Side-chain choices in an antibody Fv against a UPF0235 protein

The site on UPF0235 protein OM076_24185, from Solirubrobacterales, posed a problem of mixed chemistry. An antibody had to cover an alanine-rich helix and its neighboring loops, where small nonpolar side chains lay among charged groups and exposed backbone. Every structure here was predicted, and every judgment of binding was drawn from those predictions without measurement.

Target sequence: MTDVSVRLQPRARRDEVVGERAGAIVIRVTAPPVDGKANAALCALVARAAGVPPSRVSVVRGQTSRDKVVRVEGVDEELLKKALLSQSSN

Starting Fv: VH: QVQLVQSGAEMKKPGSSVKVSCKASGGTSTNYAVDWVRQAPGQGLEWMGGIFLLIGRTKYAEKFQGRLTITADRATNTAYMELSSLRFEDTAIYYCARDGSNTHGVFVLAYWGQGTLVTVSS VL: DIVMTQSPLSLPVTPGEPASISCRSNQSLDWMGWIDYLNWYLQRPGQSPQVLIYFASKRFPGVPDRFSGSGSGTDFTLKISRVEAEDVGVYYCMQTLEWKYTFGPGTKVDIK

Modelled complex:
């Protein structure tokens, strides 16, 4: 299991990984911050980057906060961070 | 506007292998998954496995473990499946599919190739 | 394994009439109370499958609004408000919550 600190920015113009700030990966999603939609979008983005199905990704802390801890099964921390941050070249 | 074009039909003998290609065009993302789905004559759809392009990870349905290999060449936007030790029951149309954008169907098989008929006969 | 079932397996329709297809899973497809990983596909005769609905209820861009999806958890429904001749084919539900990904057995919609 790997835990990653995330700063989530909902209602963005596009989905993107912005970069790393103060030990957290800053991630933008287009989804609004209502009814778990932004959390679902975040988990889907992380799952695809990690190469795992959605059931292997969860928000374990900060479900109602922009500052979250996301847990991912089946990938180590270094590989997960590398995969997520490689998307920020856009 | 993503388009997936697969290699042509194959006639194979039992015990041999087949390699099917799936070339993607029209998209700009390199962060997607390609999945392989087959359909035997008169039957439904069966997921075989897939590859996540960014991390390079593969997953196979246990039924195909040991016989199926999925690879991809990111330089040519082409994914491949190779199925070995072919049997008569492997006769099917083999489809590649890829997921959509994060806002329009991550983990949704949104774009499909035209299918590749593989016939296994003596 | 998540097992998907559909009912009916065969659905004769008259053009202009509504149609309804049920899909059920043996496990909840709801992820943390936020979203259901359930998709609907149409395979017209001789064609590749095409996506109609994702996340149980969202129409994929370009899909006509006569198609709608509903349901959550383990029970899902696809509705066609007015069947057209081009809607003939086999409809599949599919889950992508967990490996291995699985399809329902299909519902054949045909004109009668």
């Amino acid at each position: 299991m790997t835990d990653v600190s995330v700063r989530l920015q909902p209602r963005a113009r596009r989905d993107e990984v912005v970069g790393e700030r103060a030990g957290a990966i800053v991630i933008r999603v287009t989804a609004p911050p209502v009814d778990g939609k932004a959390n679902a979008a975040l988990c889907a983005l992380v799952a695809r980057a990690a190469g795992v199905p959605p059931s292997r990704v969860s928000v374990v802390r900060g479900q109602t906060s922009r500052d979250k801890v996301v847990r991912v099964e089946g990938v180590d921390e270094e590989l997960l961070k590398k995969a997520l941050l490689s998307q920020s070249s856009n | 506007q993503v388009q997936l074009v697969q290699s042509g039909a194959e006639m194979k003998k039992p015990g041999s292998s087949v390699k099917v290609s799936c070339k993607a065009s029209g998209g700009t993302s390199t962060n997607y998954a390609v999945d392989w789905v087959r359909q035997a004559p008169g039957q439904g759809l069966e997921w075989m496995g897939g590859i996540f392009l960014l991390i390079g990870r593969t997953k196979y349905a246990e039924k195909f473990q040991g016989r199926l290999t999925i690879t991809a060449d990111r330089a040519t936007n082409t994914a491949y499946m190779e199925l070995s030790s072919l049997r008569f029951e492997d006769t099917a149309i083999y489809y590649c599919a890829r997921d959509g954008s994060n806002t329009h169907g991550v983990f949704v098989l949104a774009y499909w190739g035209q299918g590749t008929l593989v016939t296994v006969s003596s | 394994d998540i097992v998907m079932t559909q009912s009916p397996l065969s659905l004769p329709v008259t053009p202009g009439e509504p149609a309804s297809i049920s899909c059920r899973s043996n496990q909840s497809l709801d992820w943390m109370g936020w979203i259901d990983y359930l998709n609907w596909y149409l395979q017209r005769p001789g064609q590749s499958p095409q996506v109609l609905i994702y996340f149980a209820s969202k129409r994929f861009p370009g899909v006509p609004d006569r198609f709608s999806g509903s349901g959550s958890g383990t029970d899902f429904t696809l509705k066609i408000s007015r069947v057209e001749a081009e809607d003939v084919g086999v409809y599949y539900c599919m889950q992508t919550l967990e490996w291995k990904y699985t399809f329902g057995p299909g519902t054949k919609v045909d004109i009668k």

Numbering runs sequentially along each chain. Antibody residues are marked heavy or light, and unmarked residues belong to the target. In the starting model, CDR-H3 lay against the helix around Ala44 and Arg48, CDR-H2 covered its end near Gly51, and the light chain met Ala40 and the stretch around Pro54. Each candidate was made from, and compared with, the best design so far, called the working design.

1. Heavy T103L/light L97D was strongly disfavored by the calculation. Heavy Thr103 in CDR-H3 had rested on Thr30, while light Leu97 in CDR-L3 had packed against Ser55 and hydrogen-bonded to it through the backbone. The candidate gave no reliable pose. Burying a carboxylate beside Ser55 may have been costly, but the two edits could not be separated.

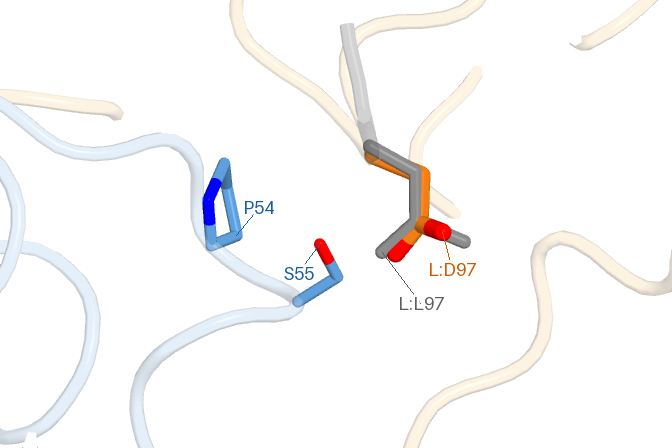
Light L97D overlaid on the earlier pose near target Pro54 and Ser55, with the old side chain gray, the new one orange and the target residues blue. These views use one predicted model apiece and draw its polar contacts as dashes; the discussion ignores those that don't recur across predictions.

2. Heavy N31V/G100Q left the prediction essentially unchanged, and the starting design was retained. Heavy Val31 in CDR-H1 gave up hydrogen bonds to Arg48 and Gln87, and heavy Gln100 in CDR-H3 lost a backbone bond to Arg48. New packing of heavy Tyr32 against that arginine may have compensated.

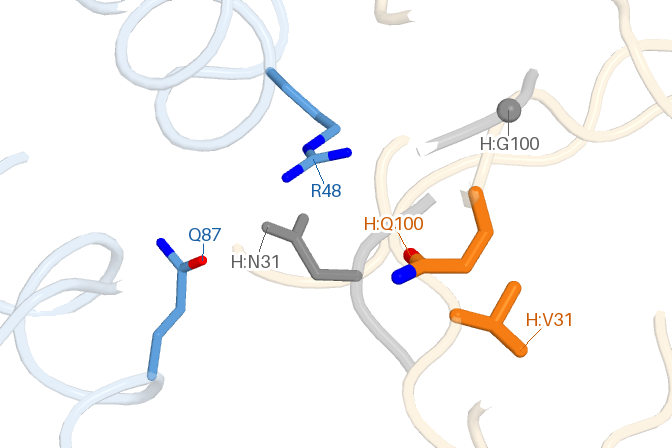
Heavy N31V/G100Q with target Arg48 and Gln87.

3. Heavy D99Y/light Y37F was expected to hurt. Heavy Asp99 in CDR-H3 had formed a salt bridge with Arg48, which the tyrosine only grazed. In CDR-L1, light Phe37 still lay against Pro54, so the missing charge pair seemed a likelier cause than the missing hydroxyl.

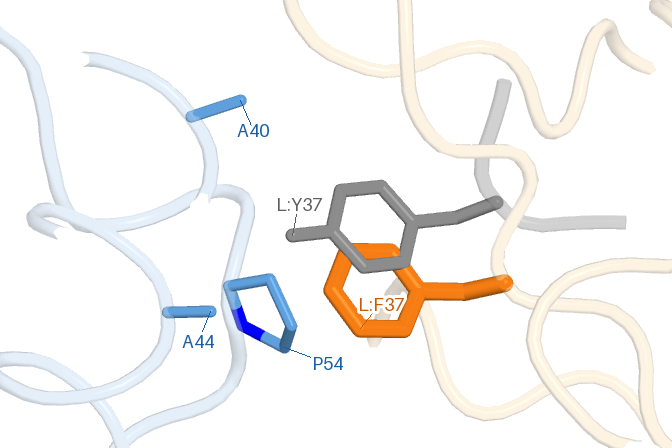
Light Y37F with target Ala40, Ala44 and Pro54.

4. For heavy F52L/light W34Y, the calculation was strongly unfavorable. Heavy Leu52 in CDR-H2 kept contact with Gly51 but no longer reached Arg48. Light Trp34 in CDR-L1 had spanned Gly36, Asn39, Ala40 and Val59, whereas tyrosine covered only Ala40. Both smaller side chains gave up surface, and either could have contributed.

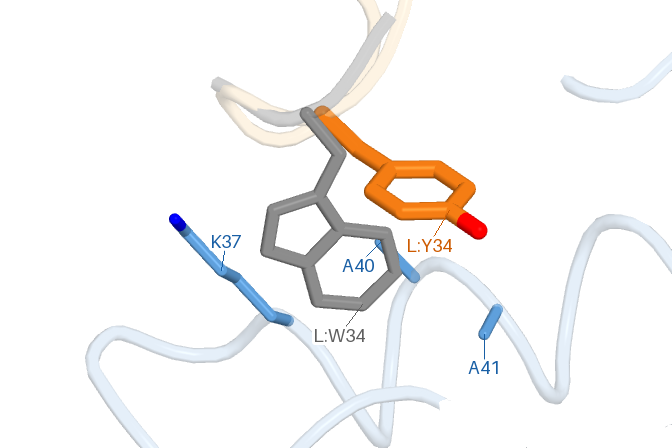
Light W34Y near target Lys37, Ala40 and Ala41, with the old binder overlaid on the new pose.

5. Heavy F52L/V106F was expected to hurt badly. No dependable complex emerged to show what replaced the packing of heavy Phe52 on Arg48 and Gly51, or of heavy Val106 in CDR-H3 on Ala44 and Arg48. Heavy F52L, shared with the previous candidate, was the natural suspect, although it was never tested alone.

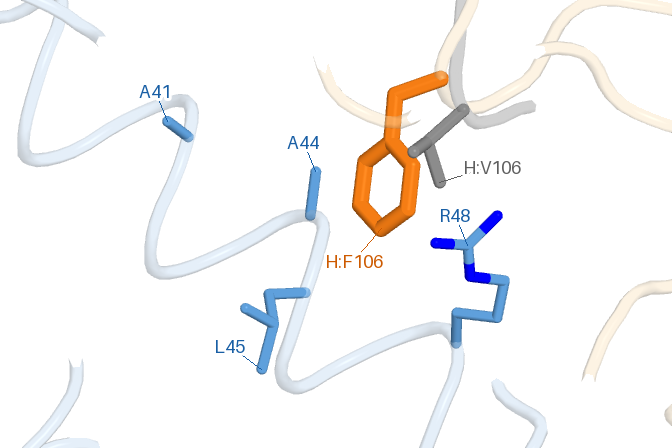
Heavy V106F overlaid on the earlier pose near target Ala41, Ala44, Leu45 and Arg48.

6. Heavy R57Y/light E98R was sharply disfavored. Heavy Arg57 in CDR-H2 had hydrogen-bonded to the backbone of Ala50 and Gly74, and light Glu98 in CDR-L3 had bonded to Ser55 and paired with Arg56. The candidate could not be placed with confidence. Plausibly, tyrosine could not replace the arginine's several donors, and the reversed light-chain charge repelled Arg56.

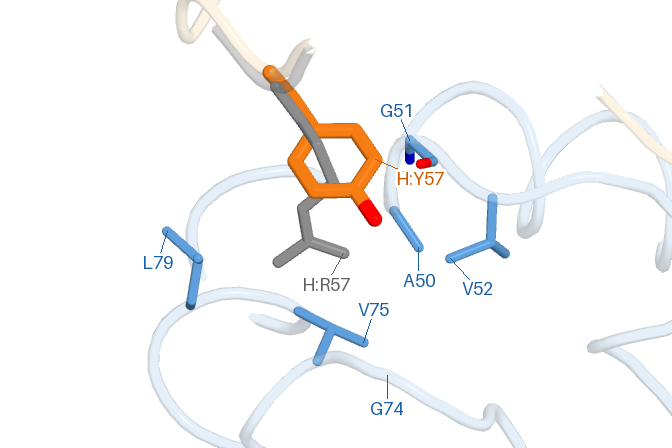
Heavy R57Y overlaid on the earlier pose near target Ala50, Gly51 and Gly74.

7. Heavy V106L/light M32K was favored by the calculation, and both edits entered the working design. Heavy Leu106 kept the contacts with Ala44 and Arg48 and extended to Leu45. In CDR-L1, light Lys32 only brushed Ser58, where methionine had packed, and light Trp31 lost its packing on Val57. Fuller nonpolar coverage of the helix was the likelier source of the gain, though neither edit was isolated.

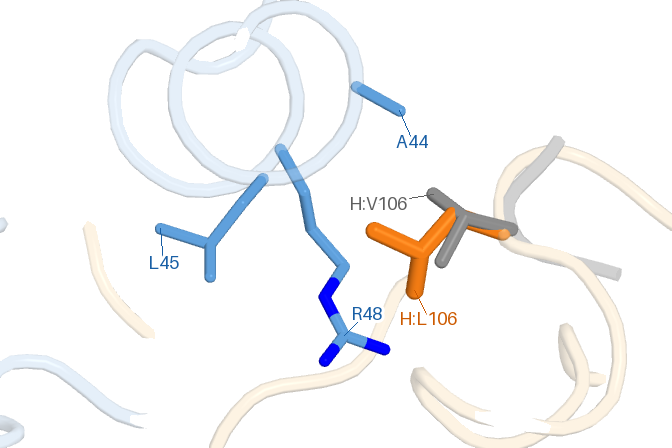
Heavy V106L with target Ala44, Leu45 and Arg48.

8. Heavy I55F/F107Y was expected to hurt considerably. Heavy Phe55 in CDR-H2 retained Leu79 and Ala83 but lost Ala50. In CDR-H3, heavy Tyr107 gained hydrogen bonds to the backbone of Ala47, Arg48 and Val52 while ceasing to pack on the latter two. The new bonds may not have repaid the cost of stripping water from a hydroxyl, or the CDR-H2 ring may have fitted poorly.

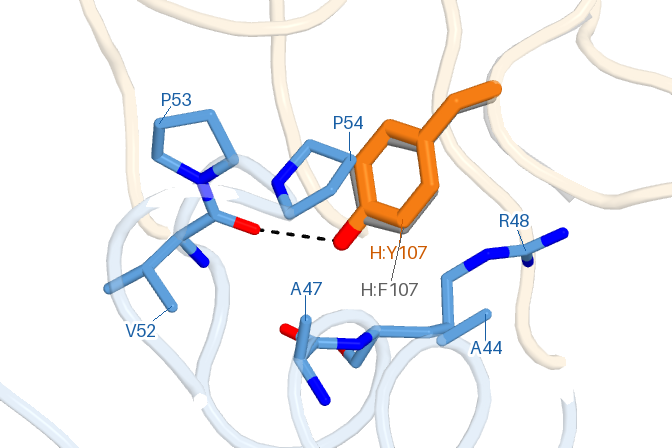
Heavy F107Y with target Ala44, Ala47, Arg48, Val52, Pro53 and Pro54.

9. Heavy D99E/light Y101K was strongly disfavored. Although heavy Glu99 preserved the charge, the salt bridge to Arg48 disappeared, as did the packing of heavy Phe52 on that residue. The bridge apparently depended on side-chain length. Light Lys101 in CDR-L3 lost only a marginal contact with Pro53, but exchanging a ring for a charge there may also have mattered.

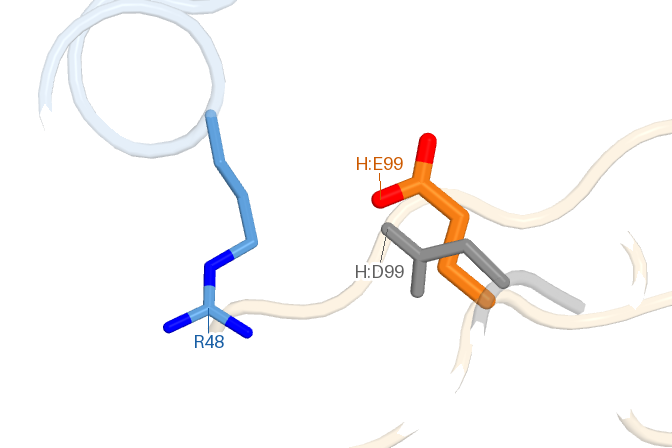
Heavy D99E with target Arg48.

10. With light I35D/T96I, the calculation turned heavily against the design. Light Ile35 in CDR-L1 had covered Ala40, and light Thr96 in CDR-L3 had scarcely reached Pro54. Without a trustworthy pose the cause remained uncertain, although a carboxylate would be a poor partner for an alanine methyl group.

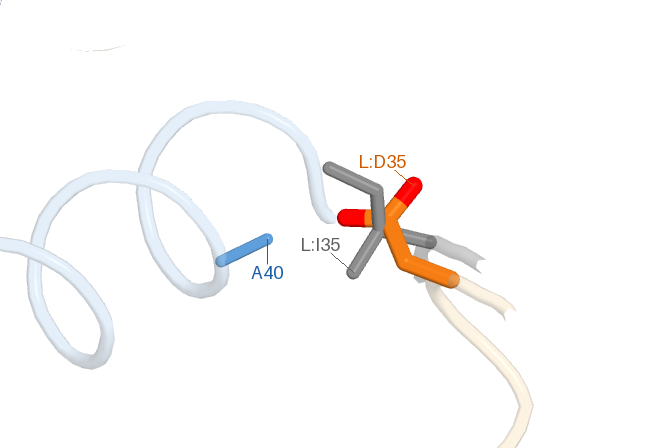
Light I35D with target Ala40.

11. Heavy G100S/light W31F was expected to help, and both edits were carried forward. In the working design, light Trp31 had touched Ser55 and hydrogen-bonded to the backbone of Pro54 and Val57, whereas phenylalanine packed against Cys43 and Pro54. Heavy Ser100 lost the backbone bond to Arg48, but heavy Thr103 now hydrogen-bonded to Asp15 and took over the packing there from heavy Asn102. A better-seated ring, an adjusted CDR-H3, or both could explain the gain.

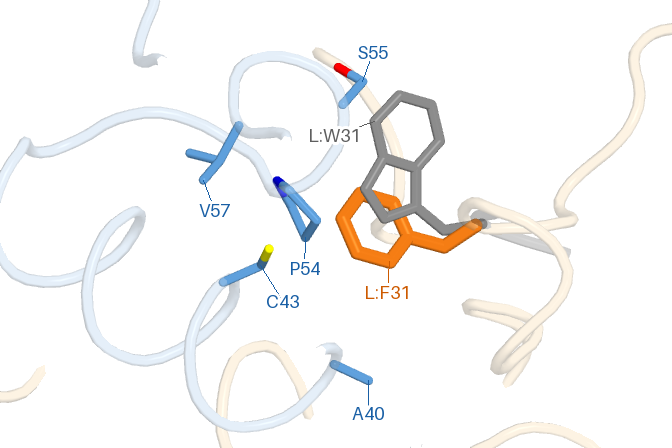
Light W31F with target Ala40, Cys43, Pro54, Ser55 and Val57.

12. Heavy L54N/light W34Q was disfavored. Heavy Asn54 in CDR-H2 traded packing on Gln87 for hydrogen bonds to Ser86 and the backbone of Ala49 and Ala83. Light Gln34 bonded to Lys37 and the Asp35 backbone but left Asn39 and Val59, while heavy Thr103 lost its packing on Ala41 and Leu45. The added polar contacts seemed not to make up for the lost coverage.

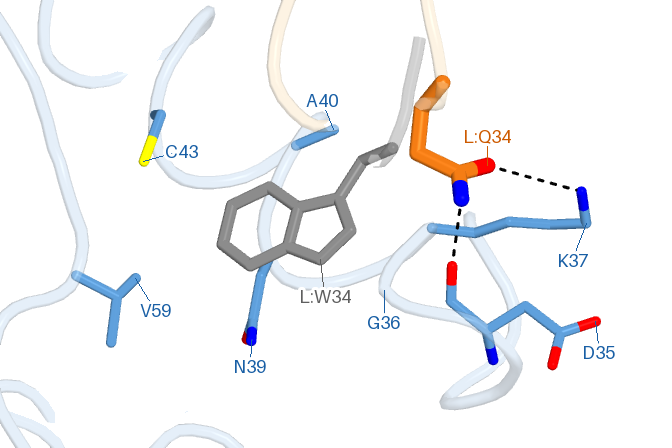
Light W34Q with target Asp35, Gly36, Lys37, Asn39, Ala40 and Val59.

13. Heavy I55L/L106F was expected neither to help nor to hurt, so the working design stood. Heavy Leu55 still met Ala50, Leu79 and Ala83, and heavy Phe106 still met Ala44, Leu45 and Arg48. This tolerance of phenylalanine strengthened the suspicion of heavy F52L in candidate 5, although the surrounding sequence differed.

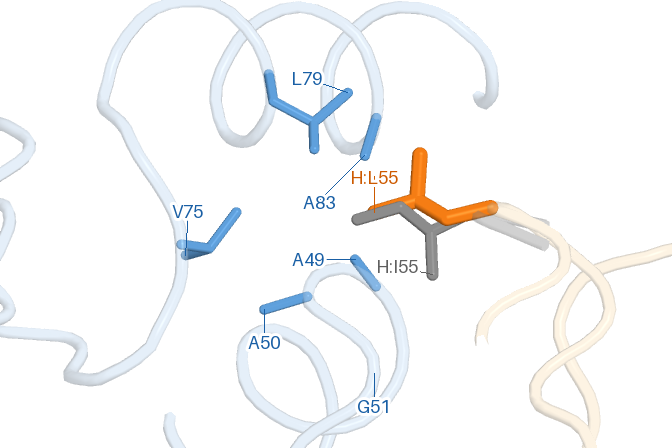
Heavy I55L with target Ala50, Leu79 and Ala83 among its neighbors.

14. Heavy F107W/light Y37W was expected to hurt severely. Heavy Trp107 lost Ala44, which light Trp37 now touched alongside Pro54, and heavy Leu106 came away from Leu45. Two enlarged rings at the same patch may have crowded each other and disturbed CDR-H3.

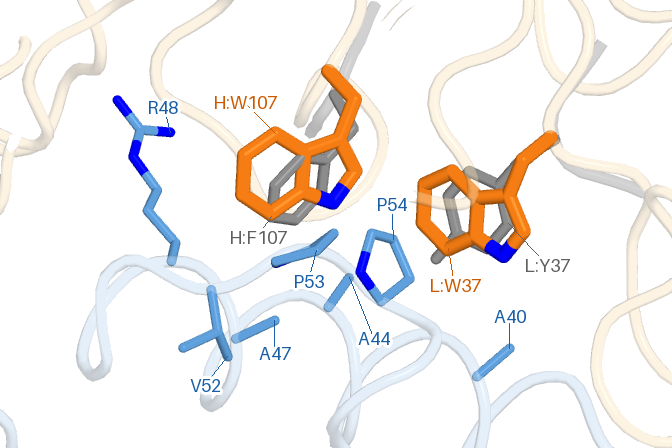
Heavy F107W/light Y37W with target Ala44, Ala47, Arg48, Pro53 and Pro54.

15. Heavy F107D/light E98N was strongly disfavored by the calculation. Heavy Asp107 formed a salt bridge with Arg48 but surrendered the ring's broad packing, and light Asn98 held neither Ser55 nor Arg56. The antibody shifted on the target, suggesting that the new charge pair could not replace the lost anchors.

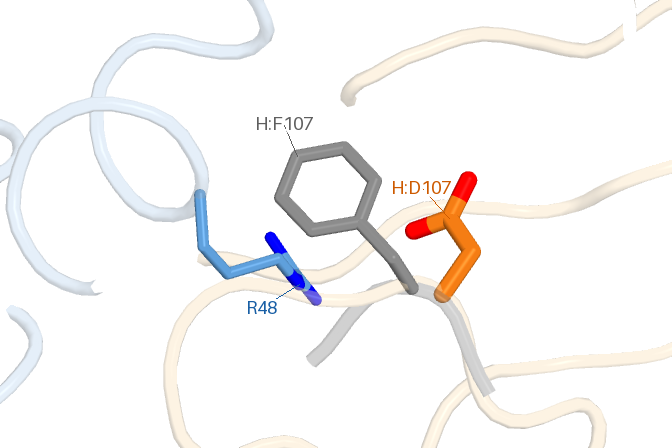
Heavy F107D near target Arg48, with the old binder overlaid on the new pose.

The best design overall was candidate 11, which carried heavy G100S/V106L and light W31F/M32K. The calculation favored it over the starting Fv, and its interface was confidently predicted.

Final Fv: VH: QVQLVQSGAEMKKPGSSVKVSCKASGGTSTNYAVDWVRQAPGQGLEWMGGIFLLIGRTKYAEKFQGRLTITADRATNTAYMELSSLRFEDTAIYYCARDSSNTHGLFVLAYWGQGTLVTVSS VL: DIVMTQSPLSLPVTPGEPASISCRSNQSLDFKGWIDYLNWYLQRPGQSPQVLIYFASKRFPGVPDRFSGSGSGTDFTLKISRVEAEDVGVYYCMQTLEWKYTFGPGTKVDIK

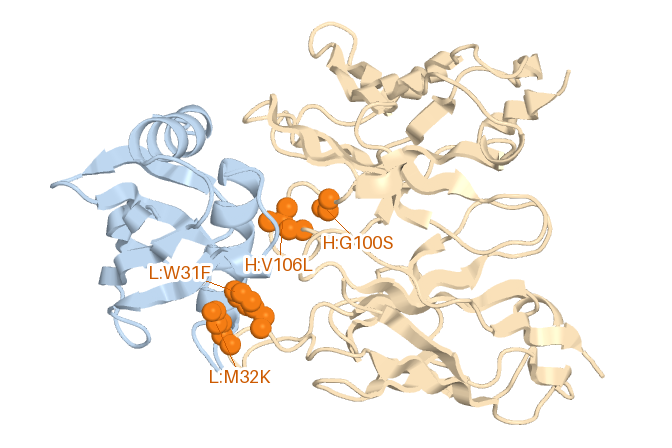
The final complex, with the target pale blue, the binder pale orange and the side chains that differ from the start as orange spheres.

The predictions favored a binder that surrounded Arg48, with a short acid at heavy 99 and phenylalanines at heavy 52 and 107, the latter reaching from Ala44 to Pro54. Around this center they favored nonpolar coverage: leucine or phenylalanine at heavy 106, isoleucine or leucine at heavy 55, and light Phe31, Trp34 and Ile35. Polar groups belonged where they had matching partners, with heavy Arg57 at the target backbone, heavy Thr103 at Asp15, and light Glu98 at Ser55 and Arg56.

Because edits always came in pairs, these assignments remained inferences. Within that limit, the predictions argued against enlarging heavy Phe107 or making it polar, shrinking heavy Phe52 or light Trp34, disturbing either salt bridge, and placing acids at nonpolar contacts. Candidates that gained hydrogen bonds at heavy 107 or light 34 while giving up packing were also disfavored.